# Fitting a minibinder to a surface of charges and aromatic rings

A protein surface that mixes charged groups, exposed backbone and aromatic rings sets a binder two jobs at once. It must cover the greasy parts while finding partners for the polar groups it cuts off from water. Our target, an immunity protein 30 domain-containing protein from Burkholderiaceae, offers just such a surface.

Target sequence: MKINSAMKLQLKEAKFDQILEPSLKAIADAGFEERDDCHLLRALLALAKDARKATFCDCAAYECFVNSVHVEDYENKMPLMQAIRFVMRILTDWNTSTPQQILIAIISADELSVVVKFHVKRQTEQWLSENIEAYDDPVMSIESTEDIPTVLAASLT

Starting minibinder, 63 residues: MSRKLRKIAKDVIRDLKLTKNKEQIKALYEAYLNGFYGDLSDFPEEEVEEAKKIIEEKFKEVV

Predicted complex (target, then binder):
């Protein structure tokens, strides 16, 4: 897991107490579709218009464009906690359906929004900068091979 | 500027800030211009020009 100091501060006051919002659950339940060797959330692909892999140079960029959720549109009171629960659901489902590939989730926040993105881990493709501390805004990334409750607890101590 | 157009501009700017790959940065800017973040013809021309200025300034900073 990668996490900057700004995100650690946001998460220290977090309480993991509630169920995943039904609309976010519906996005997760629709699952992924493969297009041009890229993995795209079916519920979000319909909103991507005519965007293709070639529009964005590689799969990681195409995936991060399509697989992008504004969590505050579904839960505006505690969007960061819903974002983490949504990530946990997507990565759990991914490990059941596609265990041989690693899915990366990226959570970024600002004063008005919490956005989650997903892309498959590929050695030759990167979306997020390696120097995560250089971002002014809260940012974190999680791989599908990680136990989220364990890595979160370790990072917040 | 309308709430919808402001949200489109913020999405583009967030994506431009998150990736450091110069080819990706150019592709994201072109995706905005081609309406992949939202159809710009739905908004008044003067608002679209205002949003374009803001996005262009950020694009020049990161390229």
């Amino acid at each position: 897991m990668k996490i900057n100091s700004a995100m650690k501060l946001q998460l220290k006051e977090a309480k993991f107490d509630q169920i995943l919002e039904p609309s976010l659950k519906a996005i997760a339940d629709a699952g992924f579709e493969e297009r041009d060797d890229c993995h795209l959330l079916r519920a979000l692909l319909a909103l991507a218009k005519d965007a293709r892999k070639a529009t964005f140079c590689d799969c990681a960029a195409y995936e991060c464009f399509v697989n992008s959720v504004h969590v505050e549109d579904y839960e505006n009171k505690m969007p960061l906690m819903q974002a983490i629960r949504f990530v946990m659901r997507i990565l759990t489902d991914w490990n059941t359906s596609t265990p041989q590939q690693i899915l990366i989730a990226i959570i970024s926040a600002d004063e008005l929004s919490v956005v989650v993105k997903f892309h498959v881990k590929r050695q030759t493709e990167q979306w997020l900068s390696e120097n995560i501390e250089a971002y002014d805004d809260p940012v974190m990334s999680i791989e599908s091979t990680e136990d989220i409750p364990t890595v979160l607890a370790a990072s917040l101590t | 500027m309308s709430r919808k157009l402001r949200k489109i501009a913020k999405d583009v700017i967030r994506d431009l800030k998150l990736t450091k790959n110069k080819e990706q940065i150019k592709a994201l800017y072109e995706a905005y211009l081609n309406g992949f973040y939202g159809d710009l013809s739905d908004f008044p021309e003067e608002e679209v020009e205002e949003a374009k200025k803001i996005i262009e300034e950020k694009f020049k900073e990161v390229v």

Every structure and outcome here is computed, and none comes from a binding measurement.

In the starting model, the binder's first helix lays Lys7, Arg14 and Asp15 against opposite charges on the target. The next loop meets target Trp127, while the second helix and the loop beyond reach target Phe56 and Phe65. Each candidate is made from the best design so far, the current lead, and compared with it.

## The first helix and its neighbours

Lys10→Gln/Asn21→Phe ranks better than the start. Position 10, on the first helix, only grazes the target either way. In the loop, Asn21 has no steady partner, whereas Phe21 lies against target Gln126, Trp127 and Ser129. That packing plausibly helps, though neither change is tested alone. Both enter the current lead.

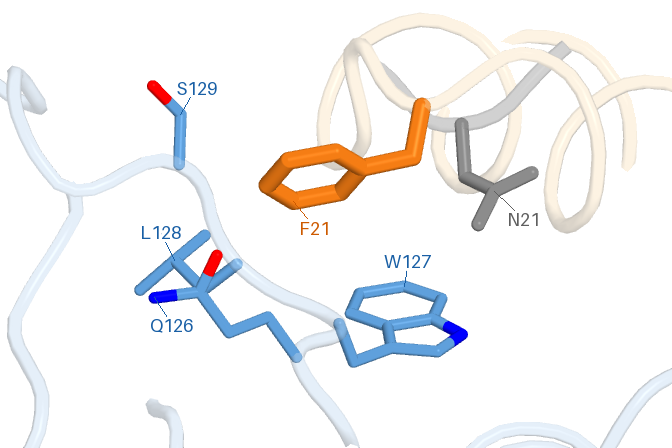
Asn21→Phe near target Gln126, Trp127 and Ser129, with the old side chain gray, the new one orange and target residues blue. In every panel, a dashed line is a polar contact in that particular model; the text goes by what most predictions agree on, which may be fewer bonds.

Arg14→Leu/Lys17→Arg, both on the first helix, is a predicted loss. Arg17 gains a salt bridge to target Asp137. Leu14 still touches target Val115, but gives up arginine's salt bridge to Asp110 and hydrogen bonds to Ser108 and Ser113, probably the costlier side of the trade.

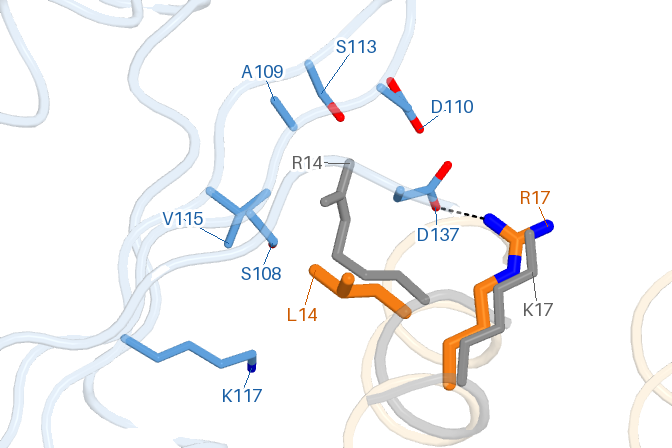
Arg14→Leu/Lys17→Arg with target Ser108, Asp110, Ser113, Val115 and Asp137.

Ala31→Leu/Asp39→Glu ranks far worse. On the second helix, Ala31 rests on target Phe56; with leucine, that contact disappears and the binder shifts. Loop position 39 has little contact to lose, so crowding at 31 is the likelier cause.

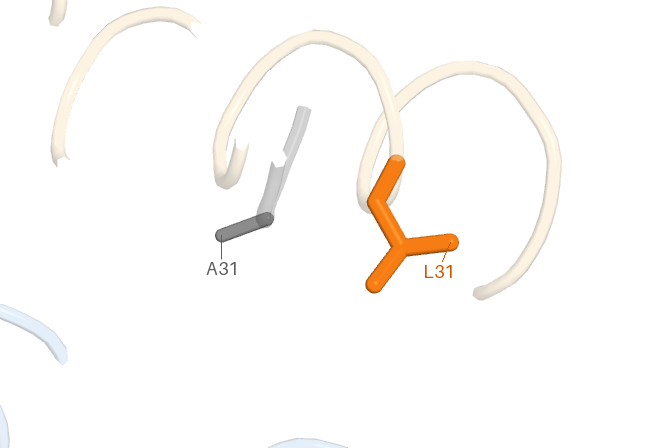
Ala31→Leu, with the old binder laid onto the new pose and no target residue close enough to draw.

Leu18→Glu/Gln24→Asn brings a large predicted gain. At the end of the first helix, leucine merely leans on target Ser108, Lys117 and Trp127, among others. Glutamate forms a salt bridge with that lysine and hydrogen bonds with the other two, suggesting that this niche prefers a polar partner. On the second helix, the shorter Asn24 keeps a hydrogen bond to the backbone of target Gln126 but sheds glutamine's other contacts. The credit cannot be divided, and both changes are carried forward.

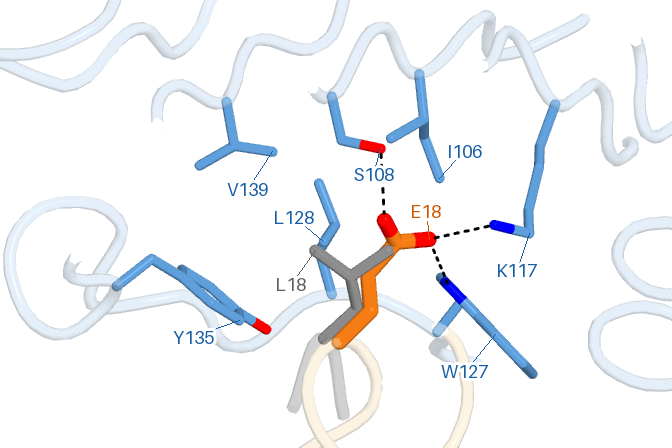
Leu18→Glu among target Ser108, Lys117, Trp127, Leu128 and Tyr135.

With Lys7→Ile, predicted affinity is much lower. Early in the first helix, lysine pairs with target Glu72 and Asp73, while isoleucine finds no lasting contact. This acidic patch appears to need a positive partner.

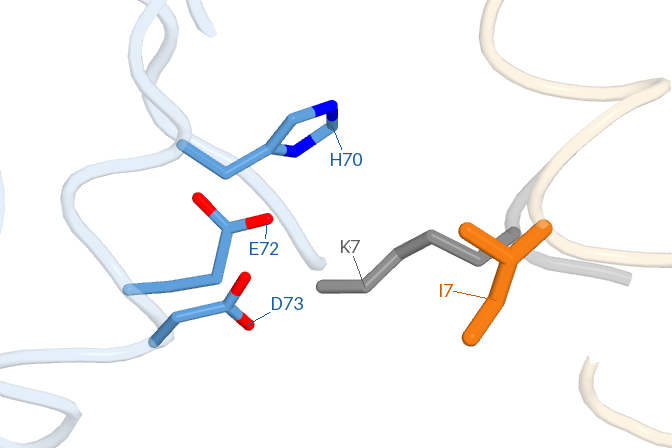
Lys7→Ile beside target His70, Glu72 and Asp73.

## Around target Lys117 and Trp127

Thr19→Met is far inferior by the score. Both loop residues touch target Trp127, but only threonine hydrogen-bonds to its backbone. Binder Phe21 also loses its hold on target Trp127 and Leu128, and new hydrogen bonds from binder Lys20 apparently fail to compensate.

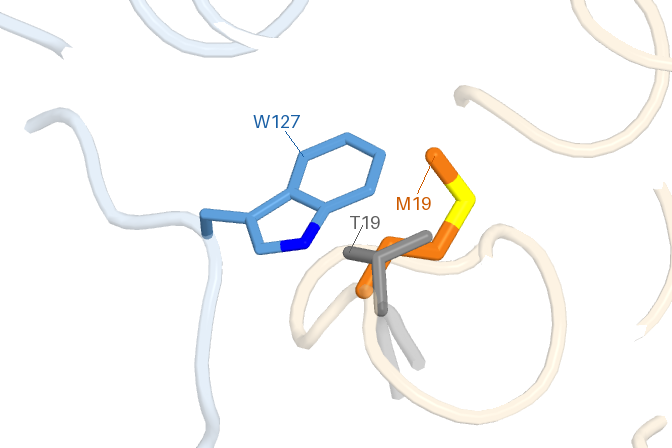
Thr19→Met next to target Trp127.

Asp15→Glu/Glu18→Arg ranks far worse. The model cannot place this binder reliably, so its contacts are unknown. In the current lead both positions pair with target Lys117, which makes repulsion from arginine a reasonable guess, but no more.

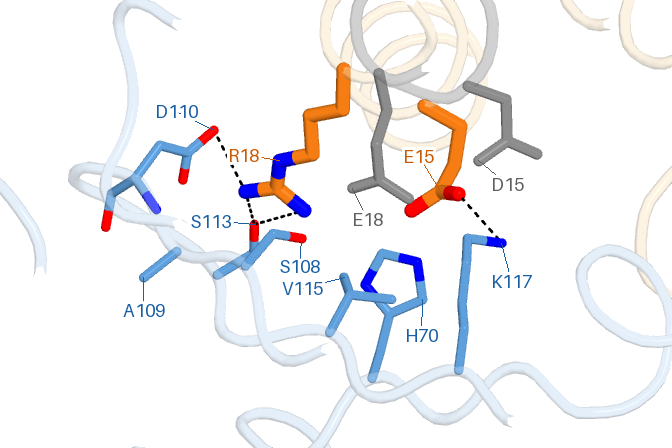
Asp15→Glu/Glu18→Arg with target His70, Ser108, Asp110 and Lys117.

Asp15→Glu/Glu18→Leu lowers predicted affinity. Glu15 keeps the salt bridge to target Lys117 and adds hydrogen bonds to target Ser68 and His70. However, Leu18 loses glutamate's polar contacts, and binder Asp11 gives up its hydrogen bond to that histidine and sits near the like charges of target Glu72 and Asp73. Either effect could outweigh the additions.

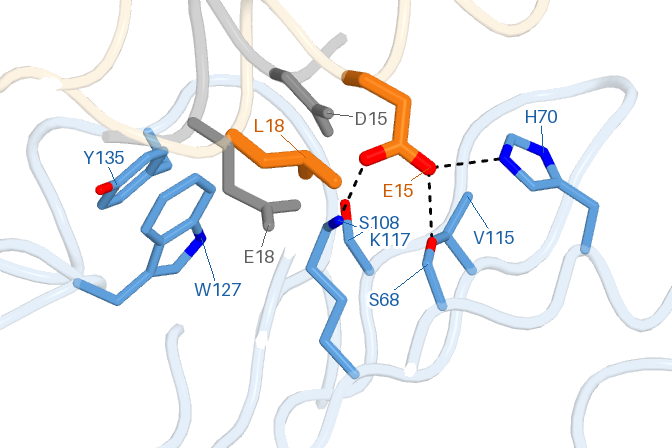
Asp15→Glu/Glu18→Leu near target Ser68, His70, Lys117 and Trp127.

Glu18→Lys on its own produces a large predicted loss. Lysine finds a salt bridge with target Asp137 but abandons the side-chain bonds to target Ser108, Lys117 and Trp127. Salt bridges seem not to be interchangeable: the carboxylate satisfies several neighbours at once.

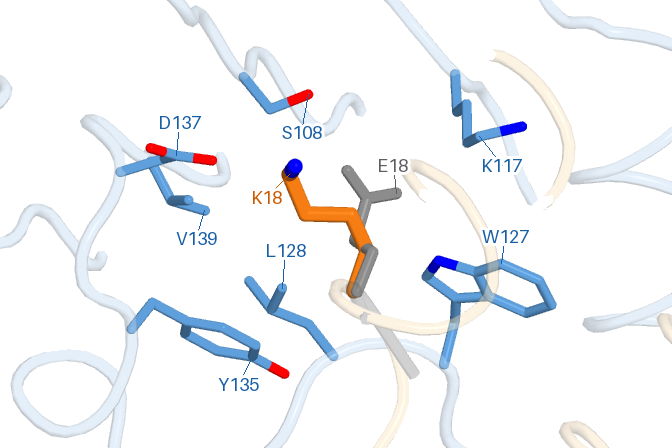
Glu18→Lys among target Ser108, Lys117, Trp127 and Asp137.

The candidate carrying Asp15→Leu ranks far worse. Leucine touches the same target residues, Lys117 and Trp127, but cannot form the salt bridge. Covering a charged group without pairing it is a likely source of the penalty.

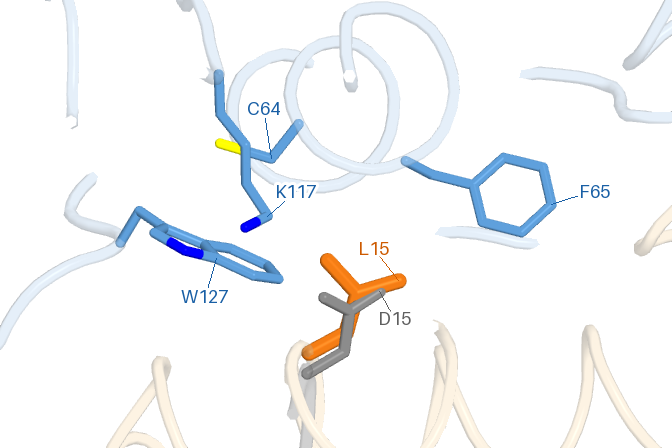
Asp15→Leu with target Cys64, Phe65, Lys117 and Trp127.

## The second helix and its flanking loops

For Thr19→Met/Phe36→Thr, predicted affinity falls steeply. In the loop after the second helix, Thr36 keeps contact with target Ala51 and Phe65 but, unlike the larger ring, misses Asp50 and Thr55. Met19 again loses its hydrogen bond. Since that change is very costly alone, the effect at 36 remains uncertain.

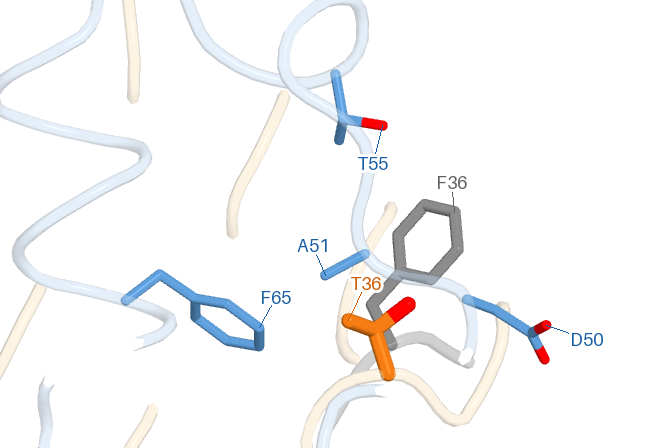
Phe36→Thr beside target Asp50, Ala51, Thr55 and Phe65.

Lys17→Trp/Ala27→Trp is much inferior by the score. Trp17 swaps a salt bridge to target Asp137 for contact with target Tyr135. On the second helix, Trp27 presses against target Thr55, Phe56 and Phe65, where alanine only skims the surface. Meanwhile binder Thr19 loses its hydrogen bond, so the added bulk may unseat that loop.

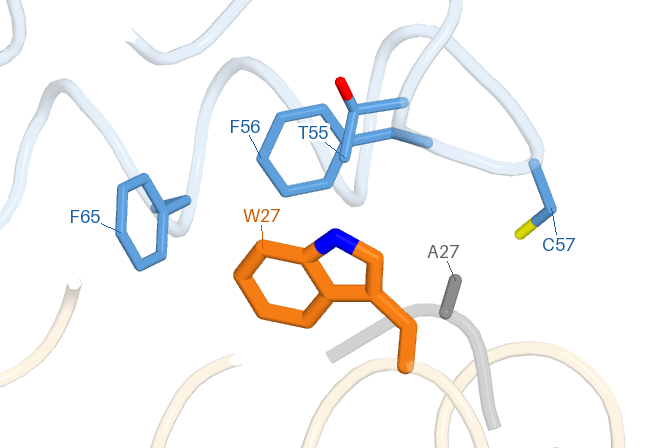
Ala27→Trp with target Thr55, Phe56, Cys57 and Phe65.

Ala27→Leu gives a large predicted loss. Leucine adds packing against target Phe56 and Cys57, yet target Trp127 loses both its hydrogen bond with binder Thr19 and its contact with binder Phe21. This single change supports the idea that bulk at 27 disturbs the fit elsewhere.

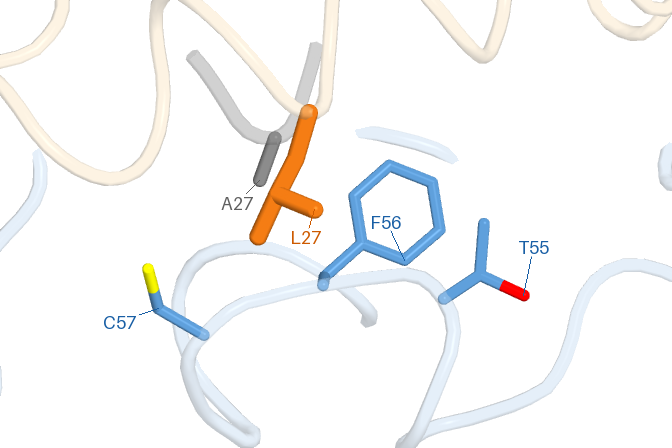
Ala27→Leu near target Thr55, Phe56 and Cys57.

Glu18→Leu/Thr19→Ile ranks far below the current lead. Both hydrophobic side chains still touch target Trp127, but glutamate's polar network and threonine's hydrogen bond are gone, and the binder moves. Those directional bonds may be what holds it in register.

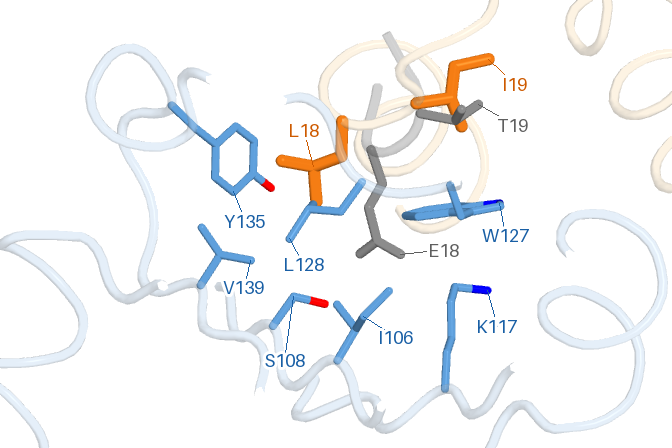
Glu18→Leu/Thr19→Ile among target Ser108, Lys117, Trp127 and Leu128.

## Along the edges of the interface

With Lys17→Glu, predicted affinity is higher. The change removes a salt bridge to target Asp137 and leaves only a glancing contact with target Tyr135, so the contacts do not explain the gain. Glu17 joins the current lead.

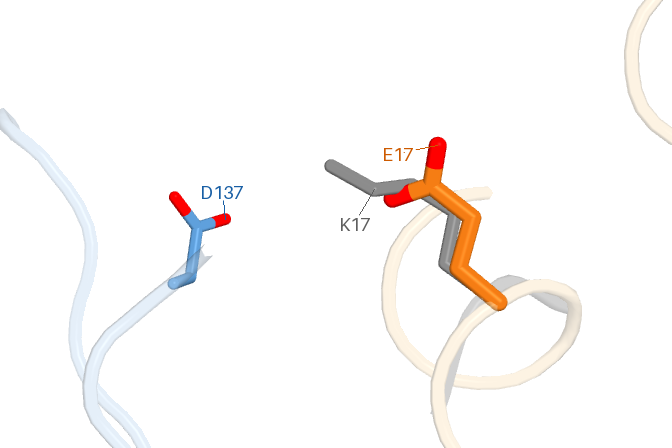
Lys17→Glu and target Asp137.

Lys7→Thr/Leu28→Pro is a large predicted loss. Thr7 lacks the salt bridge to target Asp73, echoing isoleucine at this position. Pro28 loses most of leucine's contact with target Trp127 and may also distort the second helix, since proline has no backbone NH to donate. Either change could be responsible.

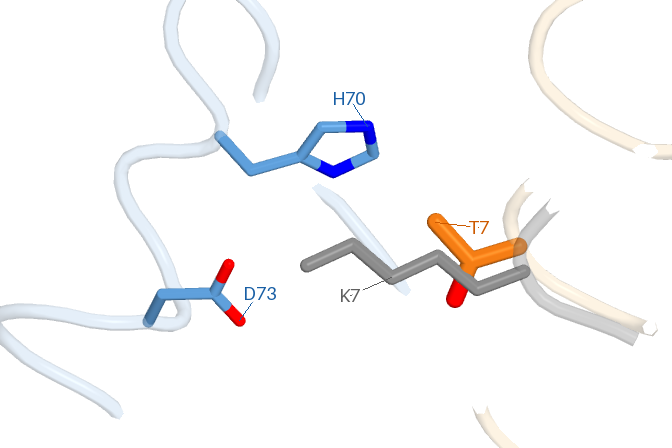
Lys7→Thr beside target His70 and Asp73.

Ala27→Gly ranks about level with the current lead and is not kept. Alanine's contact with target Phe56 fades, while binder Glu30 picks up target Thr55. Removing bulk here seems much easier to tolerate than adding it.

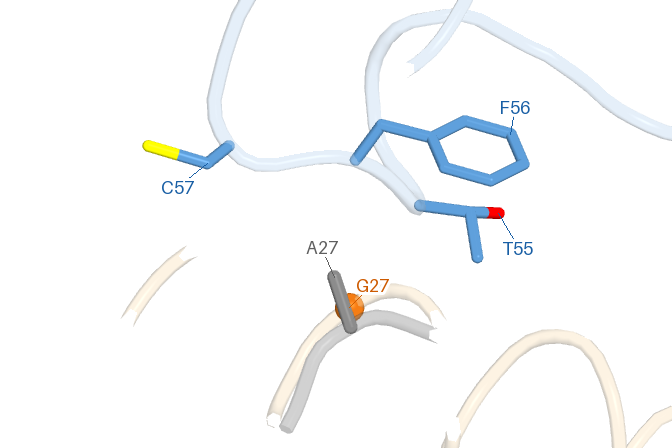
Ala27→Gly near target Thr55, Phe56 and Cys57.

## What this surface asks of a binder

The best design overall carries Lys10→Gln/Lys17→Glu/Leu18→Glu/Asn21→Phe/Gln24→Asn. It ranks far better than the start, and its interface is predicted with confidence.

Final sequence: MSRKLRKIAQDVIRDLEETKFKENIKALYEAYLNGFYGDLSDFPEEEVEEAKKIIEEKFKEVV

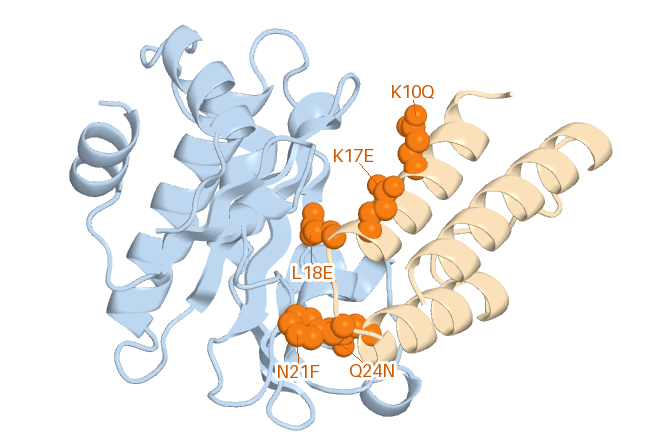
The final complex, with the target pale blue, the binder pale orange and side chains that differ from the start as orange spheres.

The predictions favor a first helix whose main contacts complement the target's charges: Lys7 for target Asp73, Arg14 for target Asp110 and nearby serines, and Asp15 and Glu18 for target Lys117. Position 17 is the exception, preferring glutamate to lysine despite a lost salt bridge.

Around target Trp127, they favor hydrogen bonds from binder Glu18 and Thr19, with packing from Phe21 and Leu28. Small side chains at binder positions 27 and probably 31 suit target Phe56, while binder Phe36 and Tyr37 cover target Phe65. The evidence for positions 14, 21, 28, 31 and 36 comes only from paired changes, and Tyr37 is never varied.

The predictions argue against hydrophobic replacements for the polar anchors at 7, 14, 15, 18 and 19, a positive charge at 18, and bulk at 27. On this surface, extra packing is favored only when the central hydrogen bonds and salt bridges stay in place.